# Side-chain swaps in an antibody Fv against D-ribose pyranase

The starting design was an antibody Fv modelled against D-ribose pyranase from Lacticaseibacillus, with the three VH loops making most of the contact. All effects on binding described here were estimated from computed structures, and none was tested experimentally.

Target: MKKGVLLNSQISAVVADMGHWDTLGIGDLGMPVPKGTKKIDLSVKMGTPDLITVLRTTLTELEIQRVFLASEMKTENPKQLASIKKTVGDVPIVFIPQMELQDKVANTKAFVRTGEASHYSNVILESGVTF

Starting design: VH: EVQLVESGGGLVQPGGSLRLSCAASGFDFELFRIHWVRQAPGKGLEWVAYINPRFGSASYADSVKGRFTISADTSKNTAYLQMNSLRAEDTAVYYCARHFVDDDGVATGAFGYWGQGTLVTVSS VL: DIQMTQSPSSLSASVGDRVTITCRASQSIDDYLAWYQQKPGKAPKLLIYSASTLLSGVPSRFSGSRSGTDFTLTISSLQPEDFATYYCQQYYSGPPWTFGQGTKVEIK

Backbone model:
């Protein structure tokens, strides 16, 4: 059995394949995922699993240098924004319009769909390096 | 108030070992990497290493890789730099540092918080 | 690694002078640049982040600007407490985070 906190095989495979600058999306039930982008659907029911659980677990295995979030979160979902800030710690956040964030999904190595139902609850993680 | 306090500096012979400590307070220790940045006498600043206390992940400058080991004890809010196989070129003031967080609560890659430094002298 | 080339290495100036220090990045770093002031025997102090944003409590005589990969720290009217060494630092890519070699500002 894997010894680490991240047990999910599909996320683990993507993280293992990611290099510097590669991106991974994690988001809510409603986020459009373009044809051709790998979608890892973890949703079981409304709210399960939530965004923060999946994000925190992924960050145990992925070194990130930057996080992209929708600018709309600042006004429309400040509670989730606060939770994301706490979860990503000292990693810089770049706010962009939701439509631009959706366009960035096309360039991710995968998009992880959670059961998260709150609005604008999407993150794009940009990989750093440990060396 | 964010505070970082280094200790453990001193005089050591080449090939020797020394352990530095960085005691942190005034912030959630698990949320921020702790960096070491050094400055040789009369010289500039060189990033040395970081530890991410939450995940235990670490990174090292090429100049110290394989000789230095960084660690953290979250129960004590303290980071450690174990320095082995010390060389004359490791002589420096060693600062621990943390990233700056802007007015919007967003972290930057700038170093906003520094300790007062601890001097390490490697000399025959 | 991204190299930061800082100039001049030192300068002499009088109180009231306008002082300009430059830093050039070896590649594009957007605005991910910081400026520090360091006095003898003290830790560096962050003055500016994002190339041009002053920290709260930093005097308005300090300013930062960017032109492409060239970054400038300006002190509009030098004060006695401004005699120090100044460093730029990129944070576009790290590890490693890299610093300029420093500029010592001395009394003329």
């Amino acid at each position: 059995m894997k010894k680490g906190v991240l047990l999910n095989s599909q996320i683990s495979a993507v993280v293992a394949d990611m290099g510097h600058w590669d991106t991974l999306g994690i988001g809510d039930l409603g986020m459009p995922v373009p044809k051709g982008t790998k979608k890892i659907d973890l949703s079981v029911k409304m709210g399960t699993p939530d965004l923060i659980t999946v994000l925190r677990t992924t960050l145990t295995e992925l070194e990130i240098q930057r996080v992209f979030l929708a600018s709309e979160m600042k006004t429309e979902n400040p509670k989730q924004l606060a939770s994301i800030k706490k979860t990503v710690g000292d990693v810089p956040i770049v706010f962009i319009p939701q439509m631009e964030l959706q366009d960035k999904v096309a360039n991710t190595k995968a998009f992880v769909r959670t059961g998260e139902a709150s609005h604008y609850s999407n993150v794009i993680l940009e990989s750093g390096v440990t060396f | 108030e964010v505070q970082l306090v280094e200790s453990g500096g001193g005089l050591v012979q080449p090939g020797g070992s020394l352990r530095l400590s960085c005691a942190a307070s005034g912030f959630d220790f698990e949320l921020f990497r702790i960096h070491w940045v050094r400055q040789a006498p009369g010289k500039g600043l060189e990033w040395v290493a970081y530890i991410n206390p939450r995940f235990g992940s670490a990174s090292y400058a090429d100049s110290v890789k394989g000789r230095f080991t960084i660690s953290a004890d979250t129960s004590k809010n303290t980071a450690y730099l174990q320095m082995n196989s010390l060389r004359a070129e490791d002589t420096a003031v060693y600062y621990c540092a943390r990233h700056f967080v802007d007015d919007d609560g967003v972290a930057t890659g700038a170093f906003g918080y520094w300790g007062q430094g601890t001097l390490v002298t490697v000399s025959s | 690694d991204i190299q930061m080339t800082q100039s001049p290495s030192s300068l002499s100036a009088s109180v009231g002078d306008r002082v300009t220090i430059t830093c050039r990045a070896s590649q594009s770093i957007d605005d991910y640049l910081a400026w520090y002031q360091q006095k003898p025997g003290k830790a560096p102090k962050l003055l500016i982040y994002s190339a041009s944003t002053l920290l709260s409590g930093v005097p308005s005589r300090f300013s930062g600007s960017r032109s492409g990969t060239d970054f400038t720290l300006t002190i509009s009217s030098l004060q006695p407490e401004d005699f120090a060494t100044y460093y730029c630092q990129q944070y576009y890519s790290g590890p490693p985070w890299t610093f300029g070699q420093g500029t010592k500002v001395e009394i003329k």

Residues are numbered sequentially along each chain. VH L31, F32, R33, H99 and A107 surrounded the target's loop residue D90, and VH R33 formed salt bridges with target D90 and E63. VH F55 leaned on a helix and VH V106 on a strand, while VL Y92 met target W21. Each step began from the best design so far, the parent sequence.

## Step 1: VH R54Y + VH D104N

VH R54 hydrogen-bonded to the backbone of target K86 and T87, though it lay near the like-charged target R56. VH D104 made a backbone hydrogen bond to target K85. The variant ranked far worse and could not be placed reliably on the target, leaving the cause unclear.

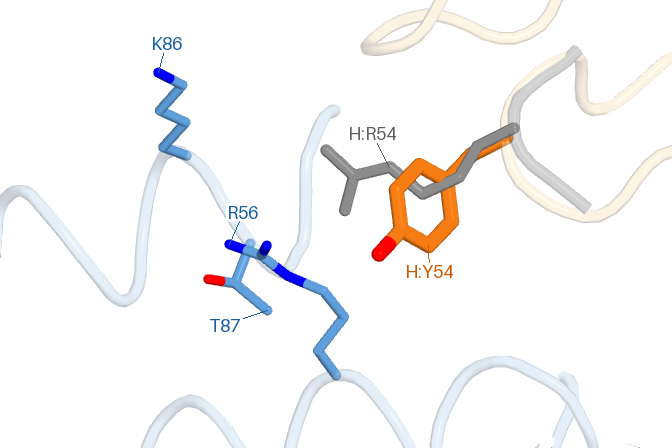
VH R54Y is overlaid on the parent's pose near target R56, K86 and T87, with the old side chain gray, the new one orange and target residues blue. These views use one predicted model apiece and draw its polar contacts as dashes; the text goes by what most predictions agree on, which may be fewer bonds.

## Step 2: VH Y50D + VH F55Y

VH Y50 hydrogen-bonded to target E63, and VH F55 rested on the target helix at L59 and T60. Predicted binding was greatly reduced, and no dependable pose emerged. Aspartate may have repelled E63, or the added hydroxyl may have suited the helix poorly.

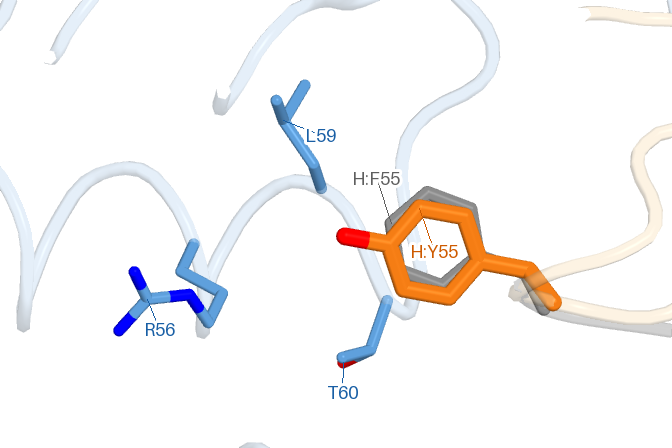
VH F55Y is shown with target R56, L59 and T60.

## Step 3: VH Y50S + VL S93Y

VH Y50, the partner of target E63, became serine, while VL S93, which grazed target H20 and W21, became tyrosine. These swaps were predicted to destabilize the complex severely, and its geometry was uncertain. Both replacements of Y50 shortened it, suggesting that reach matters, although neither was tried alone.

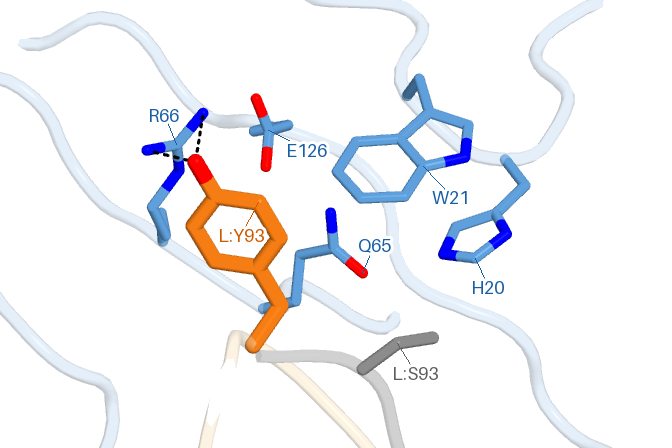
VL S93Y appears beside target H20, W21 and R66.

## Step 4: VL Y92W + VL P95L

In CDR-L3, Y92 lay against target W21, and P95 against target V129 and T130. The pair ranked far worse. With no trustworthy pose, crowding by tryptophan and loss of proline's rigidity remained only possible explanations.

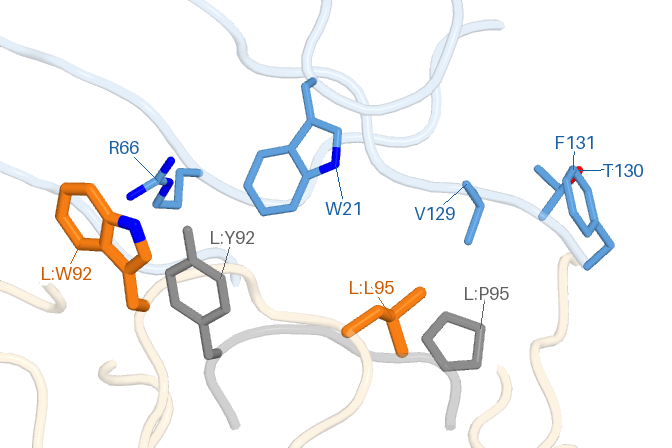
VL Y92W + VL P95L are drawn with target W21, V129 and T130.

## Step 5: VH V106A + VH A107H

In CDR-H3, V106 touched target I93 and A107 touched target D90. The swaps were predicted to weaken binding greatly, so the starting design remained the parent sequence. The binding mode was unresolved, but alanine may have given up hydrophobic contact while histidine crowded the target loop.

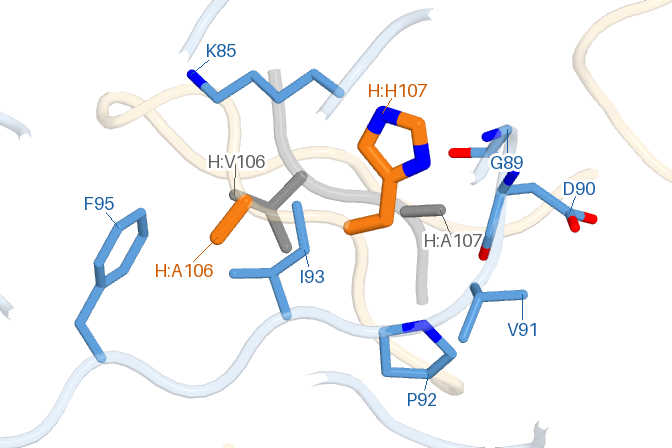
VH V106A + VH A107H are shown near target D90, V91 and I93.

## Step 6: VH H99F + VH A107P

VH H99 and A107 both bordered target D90. This variant ranked far better and became the parent sequence. Both new residues kept that contact, and P107 also reached target V91. Proline may have stiffened CDR-H3 while phenylalanine filled the space more snugly, but their contributions could not be separated.

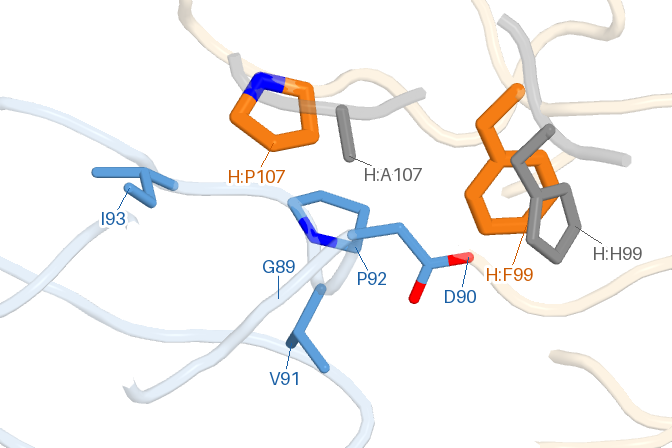
VH H99F + VH A107P appear with target D90 and V91.

## Step 7: VH R54M + VH V106Y

VH R54 still bonded to the backbone of target K86 and T87, and VH V106 now lay on target I93 and F95. Predicted binding was improved, and both swaps were carried forward.

M54 only brushed the target, whereas Y106 spanned target K85, I93 and F95. The backbone bond to K85 passed from VH D104 to G105, VH K65 met target F131, and VH P107 lost target V91. A ring plausibly covered this largely hydrophobic patch better than valine, though methionine may also have helped.

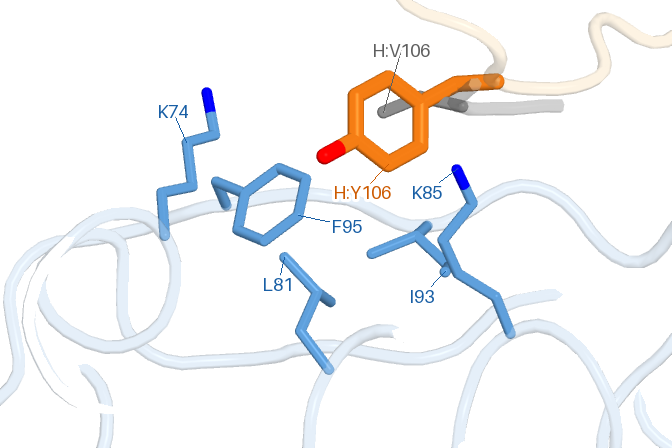
VH V106Y is shown with target K85, I93 and F95.

## Step 8: VH F32H + VH Y106W

VH F32 flanked target D90, while VH Y106 covered target K85, I93 and F95. The variant ranked worse and was dropped. W106 kept those contacts and added target L81, but H32 scarcely reached D90. Looser packing there may have outweighed any benefit from the larger ring.

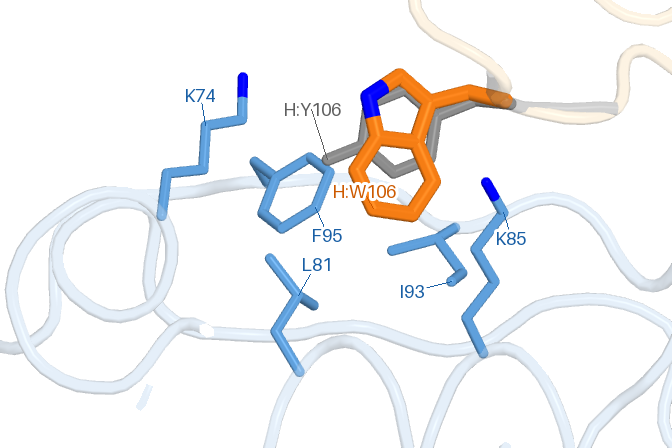
VH Y106W is drawn among target L81, K85, I93 and F95.

## Step 9: VH F99P + VH Y106V

VH F99, next to target D90, became proline, and VH Y106, on the patch around target I93, reverted to valine. Predicted binding was sharply reduced. P99 still touched D90, but V106 lacked the contact with target K85, and hydrogen bonds regained by VH S59 and D104 did not compensate. Removing two rings probably cost packing, and proline may have distorted the loop's base.

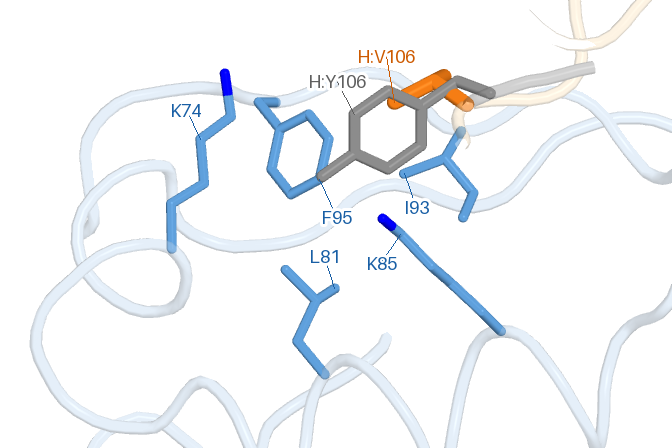
VH Y106V appears with target K85, I93 and F95.

## Step 10: VH R33N + VH P107M

VH R33 held target D90 through a salt bridge and a backbone hydrogen bond, with VH P107 alongside. The changes were predicted to destabilize the complex greatly, and no reliable arrangement was found. Neutral asparagine cannot form a salt bridge, a likely cost, and methionine may have been too long.

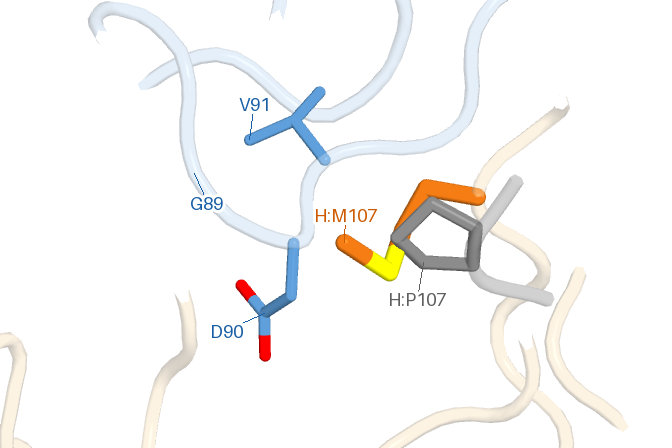
VH P107M is shown beside target G89, D90 and V91.

## Step 11: VH S57R + VH T108V

VH S57 only skimmed target E63, and VH T108 had no consistent target contact. The pair was predicted to strengthen binding and entered the parent sequence.

R57 formed a salt bridge with E63 and hydrogen bonds to the backbone of target L59 and T60, while VH K65 lost target F131. Arginine's length and charge suit an acidic residue beside a helix end, where carbonyls are exposed. V108 also lacked steady target contact, but could have contributed through loop shape.

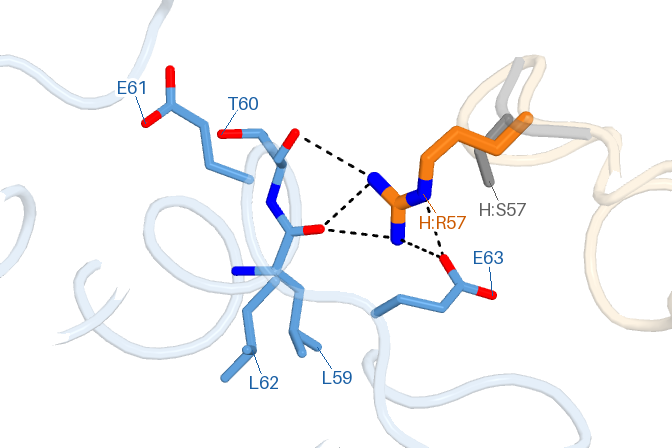
VH S57R is drawn with target L59, T60 and E63.

## Step 12: VH R33L + VH R57H

VH R33 and R57 were paired with target D90 and E63, respectively. Replacing them gave a design that ranked far worse and had no convincing pose. The likely cause was the loss of positive charge facing these acidic residues.

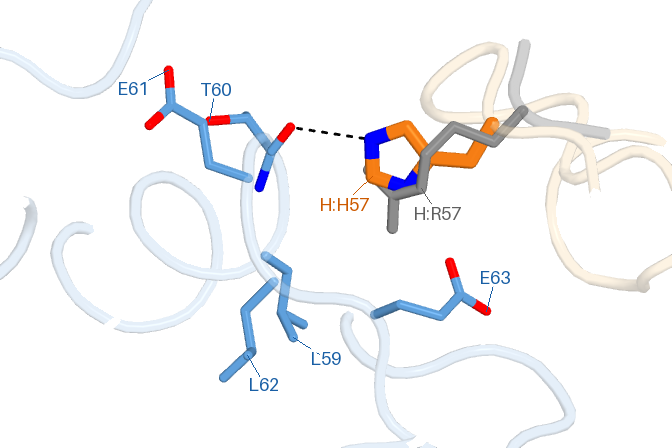
VH R57H appears near target L59, T60 and E63.

## Step 13: VH Y106E + VL Y32D

VH Y106 by now touched target L81 as well as K85, I93 and F95, and VL Y32 lay against target R66. Predicted binding was reduced. E106 formed a salt bridge with K85 but lost L81 and I93, D32 hardly met R66, and VH G105 lost its backbone bond. Opposite charges were apparently a poor trade for aromatic packing.

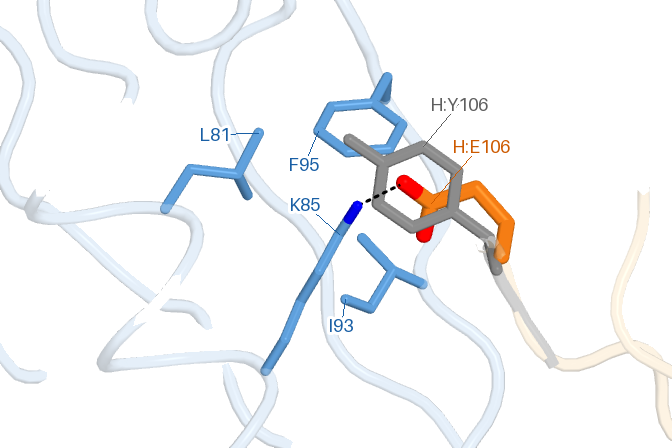
VH Y106E is shown with target L81, K85, I93 and F95.

## Step 14: VH G105I + VH P107H

VH G105 made a backbone hydrogen bond to target K85, and VH P107 adjoined target D90. The result ranked far worse. I105 traded that bond for packing against target K85 and F95, H107 bonded to the backbone of target G89, and VH R33 regained target E63. These contacts do not readily explain so large a drop; the bulkier residues may have strained the loop.

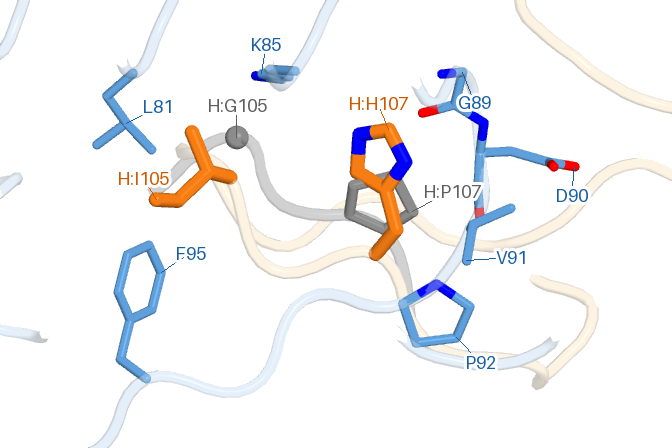
VH G105I + VH P107H are drawn with target K85, G89, D90 and F95.

## Step 15: VH F99I + VH G105S

VH F99 sat against target D90, and VH G105 bonded to target K85. The swaps were predicted to weaken binding and were not kept. I99 still met D90, but S105 lost the hydrogen bond, and new contacts elsewhere did not make up the difference. Glycine's backbone freedom, phenylalanine's flat ring or both may have mattered.

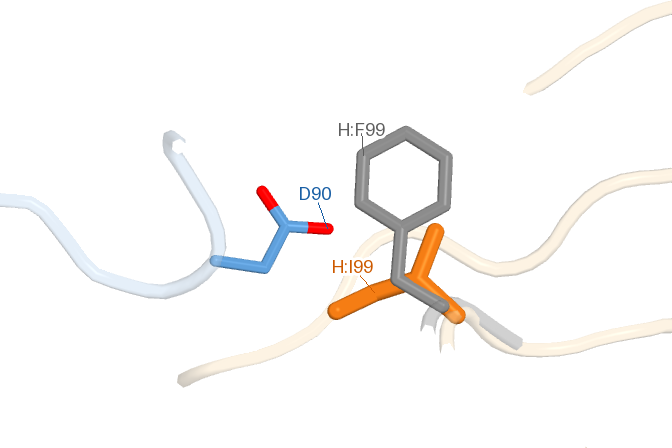
VH F99I is shown beside target D90.

## The resulting design

The best design came from step 11 and carried VH R54M + S57R + H99F + V106Y + A107P + T108V, with VL unchanged. It ranked far better than the start, and its interface was predicted with confidence.

Final design: VH: EVQLVESGGGLVQPGGSLRLSCAASGFDFELFRIHWVRQAPGKGLEWVAYINPMFGRASYADSVKGRFTISADTSKNTAYLQMNSLRAEDTAVYYCARFFVDDDGYPVGAFGYWGQGTLVTVSS VL: DIQMTQSPSSLSASVGDRVTITCRASQSIDDYLAWYQQKPGKAPKLLIYSASTLLSGVPSRFSGSRSGTDFTLTISSLQPEDFATYYCQQYYSGPPWTFGQGTKVEIK

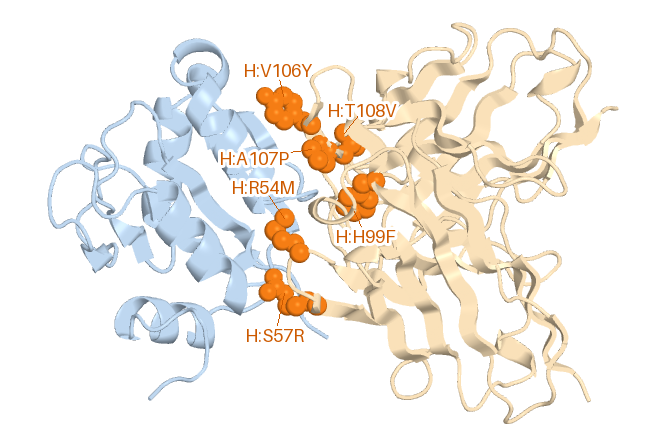
The whole final complex is shown with the target pale blue, the binder pale orange and side chains that differ from the start as orange spheres.

## What this target wants from a binder

The predictions favored a close enclosure of target D90, with arginine at VH 33, phenylalanines at VH 32 and 99, and compact proline at VH 107. At target E63 they favored long polar partners, VH Y50 and R57, with VH F55 on the adjoining helix. The target patch of L81, K85, I93 and F95 was best served by tyrosine at VH 106, preceded by glycine. VL Y32 and Y92 added aromatic contacts with target R66 and W21.

Because swaps came in pairs, these preferences remain inferences. The predictions disfavored designs that removed the salt-bridging arginines, shortened VH Y50, put bulky residues at VH 105 or 107, or exchanged aromatic packing for acidic side chains.